Nanobody substitutions against a DUF3795 domain-containing protein

The target was a DUF3795 domain-containing protein: MNKKSPIKPILIAYCGMNCAICFGYLRKKNKCPGCRSRKNISKPNSCYKCKIVVCSKRNTNGYKFCFSCGRHCLRLKQLDKRYRTKYNMSMLENLADIKRLGIKKFVKNEIKRWTCKKCGGTICVHKKYCYSCGK

The starting nanobody, numbered sequentially along its chain, was: EVQLVESGGGLVQPGGSLRLSCAASGYTEDLTDMGWYRQAPGKGREFVAAILGNGYTVYADSVKGRFTISRDNSKNTVYLQMNSLRAEDTAVYYCAADSAENIDGRYWGQGTQVTVSS

Structure prediction before any mutation:
């Protein structure tokens, strides 16, 4: 079903961001490997010290996603507001969907949402068009 | 499925050192964060240290400056160097690993005993 799609569970961040639709992941040079990836960690990237990635409460409690904290901190709310207003995507909605549906169903839905119907490439959340064909 | 096997525990005098190892085997491609927890008799399991997929390290306040977590991705192994050991460090130490596909749980090892005799 999604054997060619880059959208996979390991690319879904602690905050609910789908890293596979991020410009940093999709670009050809200096690719971001995703917030959870153990690959290519020898080079600094903007996600290494992300305040959500390094959050003490999440890390010391072992939470895999921010929805486990029971309420949303100011940092997450601000990140969500920026993406809702600029990019038509919500971290909070993603987190709710992951919690309710599980990661496998969420990923299937993300593939449907972010796969270009014209060429089968991935739509970039930051550019609002398919990164492969430009549509 | 992932199996975690701890080693390196034992009996040590206060002020001594031990190095714990945790080797992961099985389907390890989707593993991300790994870490150590411990459980002393009559107490709950508590966080000790973690190394995130991206290499960032986190420590409980009680072990900062004394314990160091590290990882060798080529061997799928995480280590806990424990220095300046104290009696209150006595516990069973458990390795933990998270998989992105196992949202509701994490993998645990069987544990290794660390005893600091005063």
């Amino acid at each position: 079903m999604n054997k060619k799609s880059p959208i996979k569970p390991i690319l879904i961040a602690y905050c609910g961001m789908n890293c596979a639709i991020c410009f940093g992941y999709l670009r050809k040079k200096n690719k971001c490997p995703g917030c959870r990836s153990r690959k290519n960690i020898s080079k600094p990237n903007s996600c290494y010290k992300c305040k959500i990635v390094v959050c003490s409460k999440r890390n010391t409690n072992g939470y895999k996603f921010c929805f486990s904290c029971g309420r949303h901190c100011l940092r997450l709310k601000q990140l969500d507001k920026r993406y809702r207003t600029k990019y038509n995507m919500s971290m909070l909605e993603n987190l709710a969907d992951i919690k309710r549906l599980g990661i496998k169903k969420f990923v299937k839905n993300e593939i449907k949402r972010w796969t270009c119907k014209k060429c089968g490439g991935t739509i970039c959340v930051h550019k609002k068009y398919c990164y492969s064909c430009g549509k | 499925e992932v199996q975690l096997v701890e080693s390196g525990g034992g009996l040590v005098q206060p002020g001594g050192s031990l190095r714990l190892s945790c080797a992961a085997s099985g389907y390890t491609e989707d593993l991300t964060d790994m870490g150590w927890y411990r459980q002393a008799p009559g107490k709950g399991r508590e966080f000790v240290a973690a190394i995130l997929g991206n290499g960032y390290t986190v420590y409980a306040d009680s072990v900062k400056g004394r314990f160091t977590i590290s990882r060798d991705n080529s061997k799928n192994t995480v280590y806990l160097q424990m220095n300046s050991l104290r009696a209150e460090d006595t516990a069973v130490y458990y390795c933990a690993a998270d998989s992105a596909e196992n949202i509701d749980g994490r993998y645990w090892g069987q544990g290794t005993q660390v005893t600091v005799s005063s």

All structures and binding outcomes described here were predicted by computation, and none came from an experiment.

Round 1. Changing framework-adjacent CDR2 residue valine 58 to glutamine lowered predicted affinity. Valine had rested against target Asn59, whereas glutamine reached Ser56 and hydrogen-bonded to the Val54 backbone. Salt bridges formed with target Arg58 and Lys64, but binder Asp33 lost its packing on Tyr14, and CDR3 lost hydrogen bonds to Gly62 and Lys64. The longer, polar side chain may have shifted the fit. Valine stayed.

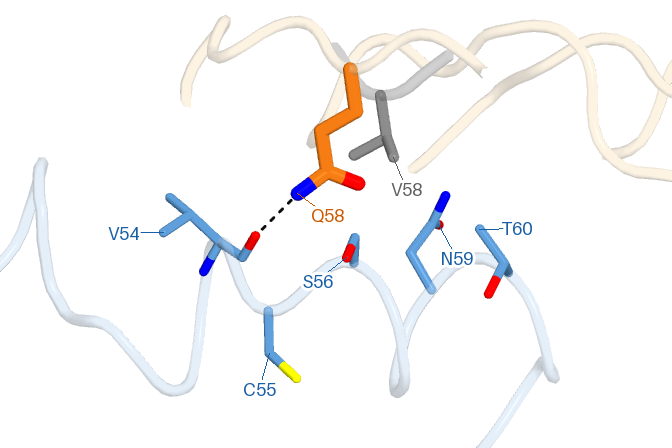
Valine 58 (gray) to glutamine (orange), with target Val54, Ser56 and Asn59 in blue. The close-ups each come from a single predicted structure, whose polar contacts are dashed; a bond that most other predictions lack is treated as absent in the text.

Round 2. Glycine 55 to serine in CDR2, with serine 99 to tyrosine and glycine 105 to alanine in CDR3, was predicted to be severely damaging. In the parent, Gly55 had grazed target Ile41 and Tyr48, while the backbones at 99 and 105 had hydrogen-bonded to Lys64. The variant had no reliable binding pose, so no single cause could be identified, and it was dropped.

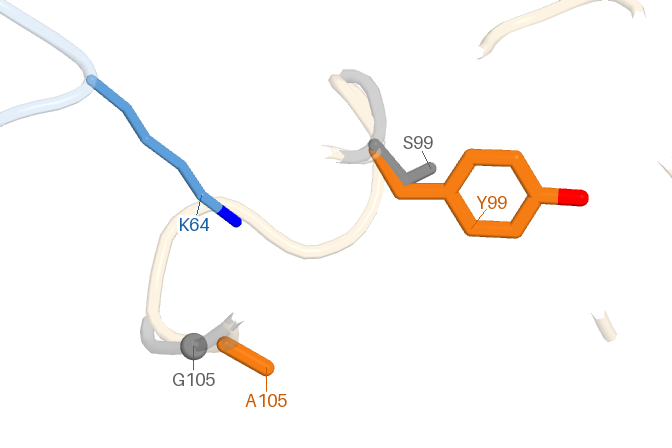
Glycine 105 to alanine and serine 99 to tyrosine, beside target Lys64.

Round 3. Three CDR3 substitutions, aspartate 98 to leucine, isoleucine 103 to tyrosine and aspartate 104 to arginine, improved predicted binding. Tyr103 kept the contacts with target Phe65 and Ile103 and added Phe67 and Gly102, plausibly because a broad ring covered more of this hydrophobic patch. Leu98 lay against target Lys64 as aspartate had, Arg104 only brushed it, and binder Arg106 lost its hold on Gly62. Credit could not be divided, and all three entered the parent.

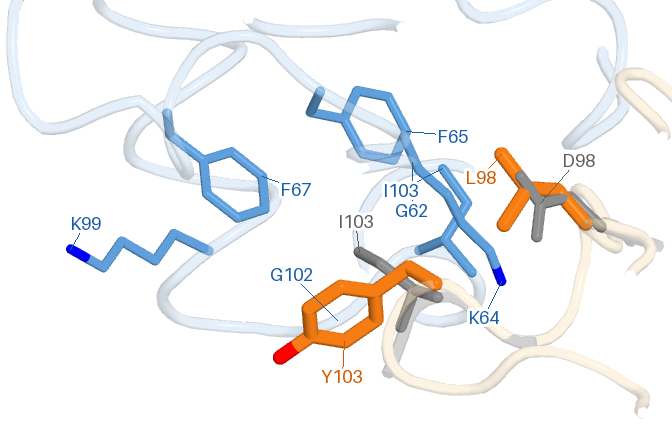
Isoleucine 103 to tyrosine and aspartate 98 to leucine, with target Lys64, Phe65, Phe67 and Ile103.

Round 4. A variant combining leucine 31 to isoleucine in CDR1, tyrosine 103 to isoleucine and glycine 105 to tyrosine greatly underperformed in silico. It could not be placed confidently on the target. It had given up the ring on the Phe65 patch and altered the residue whose backbone bonded to target Arg38, while Gly105 had made little contact. The parent was kept.

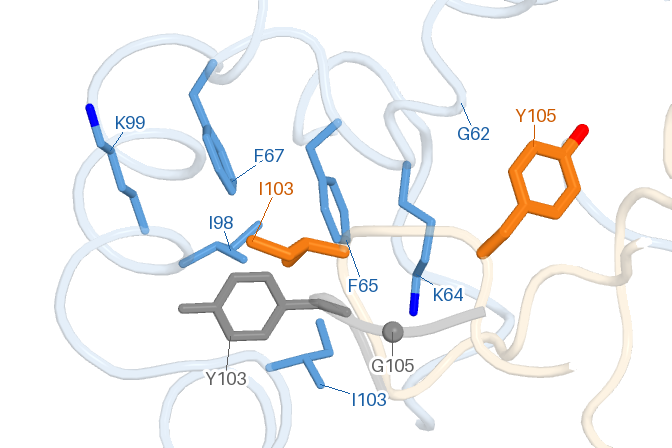
Tyrosine 103 to isoleucine and glycine 105 to tyrosine, near target Lys64, Phe65 and Phe67.

Round 5. Glutamate 29 to asparagine in CDR1, leucine 52 to glycine in CDR2 and arginine 106 to asparagine in CDR3 sharply reduced predicted binding. No dependable pose emerged, and the set was discarded. Of the three original residues, only Leu52 had made substantial contact, against target Val53 and Asn59. Removing that hydrophobic side chain was the likeliest cause, though it was not tested alone.

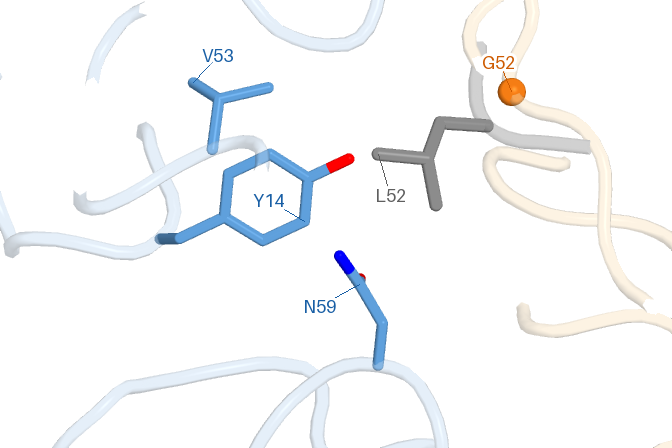
Leucine 52 to glycine, laid onto the parent's pose, with target Tyr14, Val53 and Asn59.

Round 6. Asparagine 54 to glycine in CDR2 was expected to give a much weaker binder. Asparagine had leaned on target Tyr48 and hydrogen-bonded to its backbone; glycine instead made a backbone bond with Ser37. Binder Tyr56 gained bonds to the Cys47 and Tyr48 backbones, while Thr32 lost its bond to Arg36. These exchanges did not explain so large a loss, although glycine may have loosened the loop. Asparagine was retained.

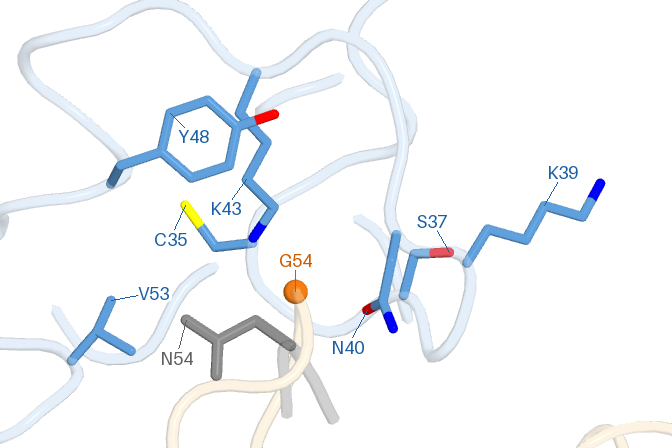
Asparagine 54 to glycine, with target Ser37, Tyr48 and Val53.

Round 7. Predicted affinity was far lower with glycine 53 to tryptophan, asparagine 54 to leucine and tyrosine 103 to leucine. The complex was too uncertain to interpret. Gly53 had sat close to target Tyr14 and Arg36 through Arg38, probably leaving little room for tryptophan. The leucines also removed a hydrogen-bonding side chain at Tyr48 and the ring at Phe65. None was kept.

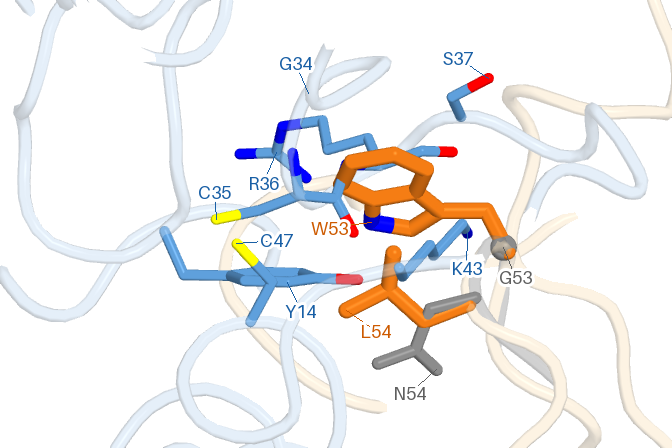
Glycine 53 to tryptophan and asparagine 54 to leucine, laid onto the parent's pose, near target Tyr14, Arg36 and Ser37.

Round 8. Glycine 105 to tyrosine, on its own, was predicted to be advantageous. Like glycine, tyrosine only skimmed target Lys64, so the benefit appeared indirect. Binder Tyr103 left Phe67 and gained contacts with Pro9 and Arg36, including a hydrogen bond to the latter, while Ser99 and Asn102 lost their backbone bonds to Lys64. CDR3 seemed to have resettled, and this became the parent. The result suggested that round 4 had suffered from its other substitutions or their combination.

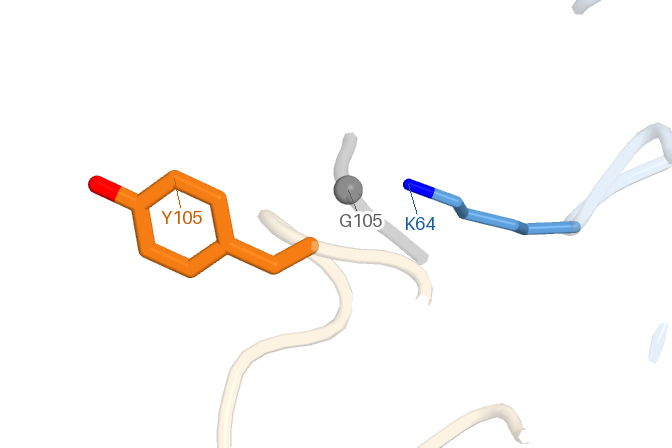
Glycine 105 to tyrosine, beside target Lys64.

Round 9. Tyrosine 56 to proline in CDR2, with asparagine 102 to lysine and tyrosine 103 to alanine in CDR3, underperformed the parent in silico. Proline preserved the packing on target Tyr48 and Val54, but Lys102 gave up asparagine's contact with Lys104. Alanine made no lasting contact where Tyr103 had engaged target Pro9, Arg36, Lys64, Phe65 and Ile103, which probably accounted for much of the decline. The parent stood.

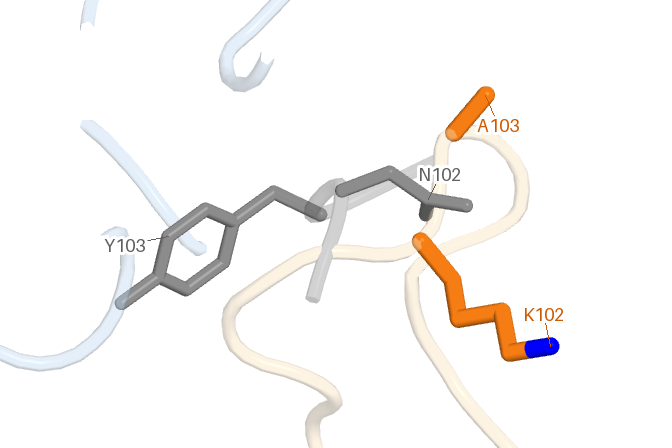
Tyrosine 103 to alanine and asparagine 102 to lysine, with the old binder laid onto the new pose and no target residue near enough to draw.

Round 10. The single substitution leucine 98 to glutamine was predicted to be highly damaging, and no credible pose remained. Leucine had lain against target Lys64. Polarity alone seemed a poor explanation, since aspartate had made that same contact in the starting design. The contacts left the loss unexplained, and leucine stayed.

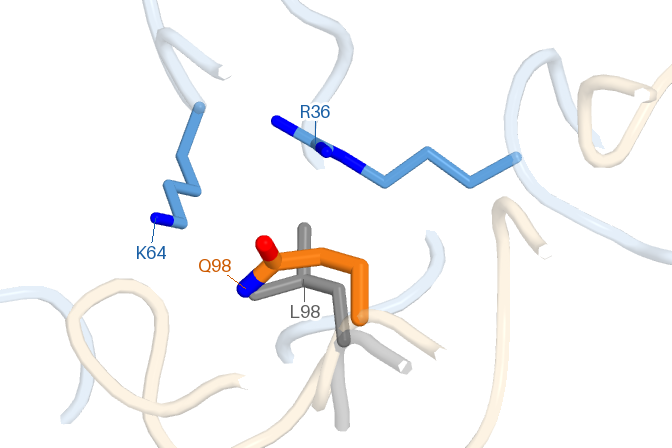
Leucine 98 to glutamine, with target Arg36 and Lys64.

Round 11. Glycine 53 to tyrosine together with asparagine 102 to tryptophan gave a far weaker predicted binder, with no well-defined placement. Gly53 had lightly touched target Arg36 through Arg38, and Asn102 had rested on Lys104. Either ring might have crowded the interface, with position 53 suspect for a second time. Both were rejected.

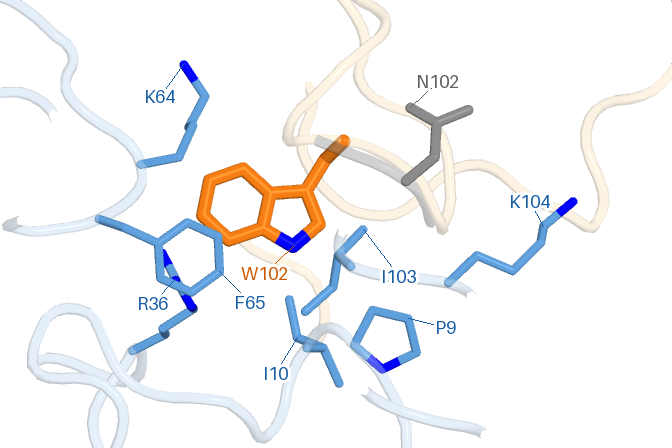
Asparagine 102 to tryptophan, with target Pro9, Phe65, Ile103 and Lys104.

Round 12. Alanine 100 to phenylalanine, tyrosine 103 to isoleucine and arginine 104 to aspartate lowered predicted affinity greatly. The variant lacked a trustworthy pose and was set aside. Ala100 had fitted against target Ile10, and the Arg104 backbone had bonded to Lys64. Crowding at 100 or the loss of Tyr103's many contacts could have been responsible, although the residues restored at 103 and 104 had been compatible with the starting pose.

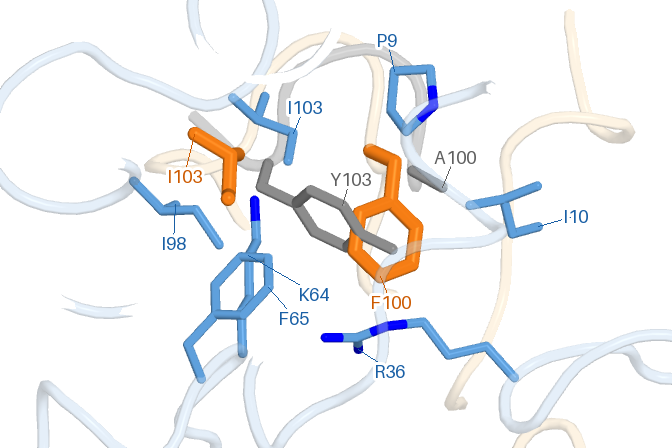
Tyrosine 103 to isoleucine and alanine 100 to phenylalanine, near target Pro9, Ile10, Arg36 and Phe65.

Round 13. Predicted binding fell steeply with glycine 53 to aspartate and tyrosine 56 to glutamine, and the pose became unreliable. The nearby target Arg36 and Arg38 might have suited an acid, but the space at 53 was perhaps too tight even for aspartate. Glutamine also removed the ring that had covered target Tyr48 and Val54. Neither was carried forward.

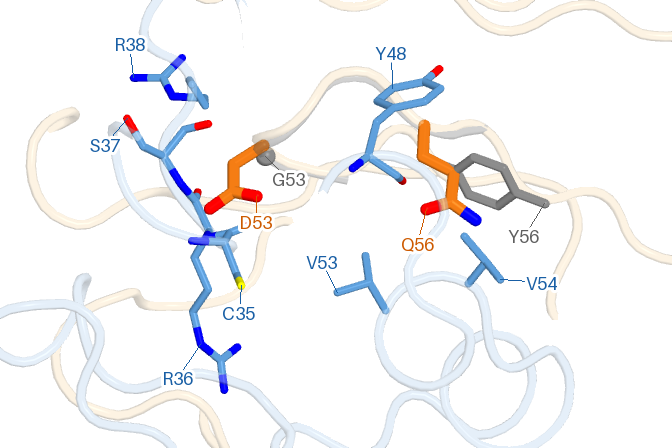
Glycine 53 to aspartate and tyrosine 56 to glutamine, laid onto the parent's pose, with target Arg36, Arg38, Tyr48 and Val54.

Round 14. Threonine 32 to glycine in CDR1, alanine 100 to glycine and tyrosine 103 to arginine were together predicted to be very damaging. No confident complex was obtained. The glycines removed side chains that had met target Arg36 and Ile10, and arginine brought positive charge toward Arg36 and Lys64. Any of these could have contributed, and the parent was unchanged.

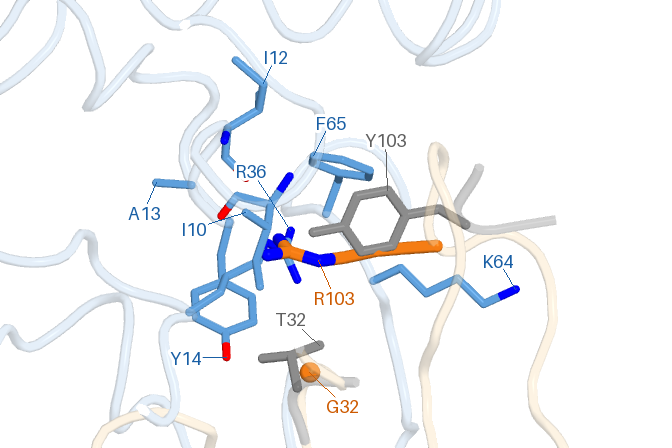
Tyrosine 103 to arginine and threonine 32 to glycine, laid onto the parent's pose, with target Ile10, Arg36 and Lys64.

Round 15. Leucine 98 to aspartate with serine 99 to aspartate outperformed the parent in silico. Asp98 kept the packing on target Lys64 and added a salt bridge to Arg36, something neither leucine nor glutamine could form. Asp99, like serine, had no persistent contact. Binder Asp33 gained a salt bridge to Lys64, and Ala100 met Arg36 as Tyr103 withdrew from it. Negative charge plausibly suited this basic surface, although neither substitution was isolated. Both were adopted.

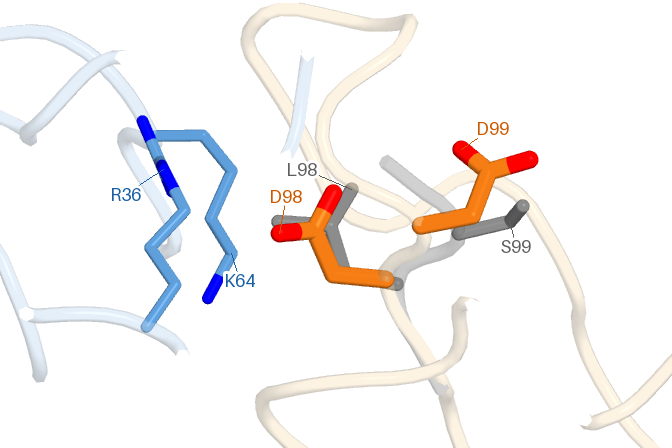
Leucine 98 to aspartate and serine 99 to aspartate, with target Arg36 and Lys64.

Round 16. Aspartate 33 to glutamate in CDR1, asparagine 54 to tyrosine and alanine 100 to tyrosine were expected to make a much weaker binder. The variant had no convincing pose and was dropped. Asp33 had bonded to both target Tyr14 and Lys64, a geometry that a longer acid might have missed. The tyrosines added bulk where smaller residues had met target Tyr48, Pro9 and Arg36.

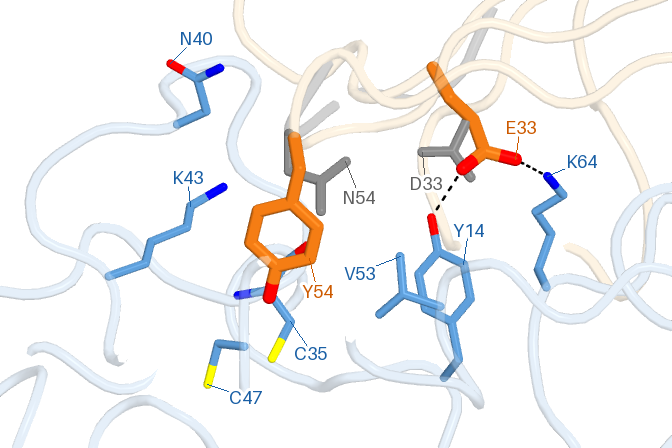
Asparagine 54 to tyrosine and aspartate 33 to glutamate, with target Tyr14, Cys47, Val53 and Lys64.

The best design came from round 15 and had far higher predicted affinity than the start: EVQLVESGGGLVQPGGSLRLSCAASGYTEDLTDMGWYRQAPGKGREFVAAILGNGYTVYADSVKGRFTISRDNSKNTVYLQMNSLRAEDTAVYYCAADDAENYRYRYWGQGTQVTVSS

It differed from the start by Asp99, Tyr103, Arg104 and Tyr105, with position 98 back at aspartate, and its interface was modelled with confidence.

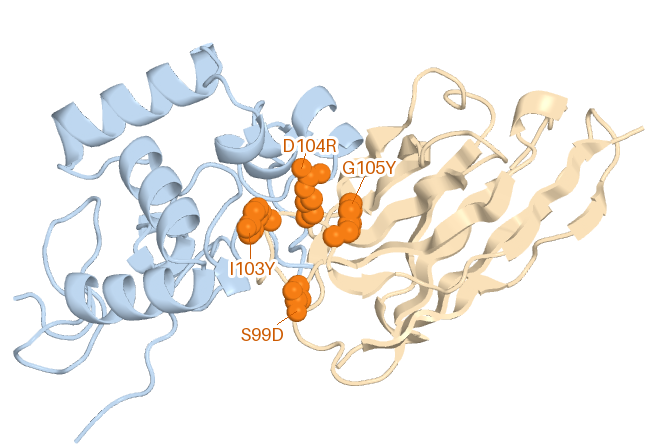
The final complex, with the target pale blue, the binder pale orange and side chains that differ from the start as orange spheres.

The predictions favored acidic binder residues facing the target's basic ones: Asp33 at Lys64 and Tyr14, Asp98 at Arg36, Asp30 at Lys8 and Glu101 at Lys104. They also favored tyrosines in CDR3, where Tyr103 finally lay on target Phe67 and made a backbone bond with Lys64, while Tyr105 rested on Gly62 and Lys64 and hydrogen-bonded to the lysine. Target Arg38 was held by the binder's backbone at 28 and 31 and by framework Arg71, Asn73 and Asn76, with Thr32 bonding to the neighboring Arg36 backbone. In CDR2, the preferred arrangement was hydrophobic Leu52, Tyr56 and Val58 against target Val53, Val54 and Asn59, with Asn54 on Tyr48.

The clearest substitutions to avoid, each predicted to be damaging alone, were glycine at 54 and glutamine at 58 or 98. Every variant that replaced Gly53, Ala100 or Tyr103 also fared worse, though always alongside other substitutions. The predictions therefore tentatively favored keeping 53 and 100 small and 103 aromatic.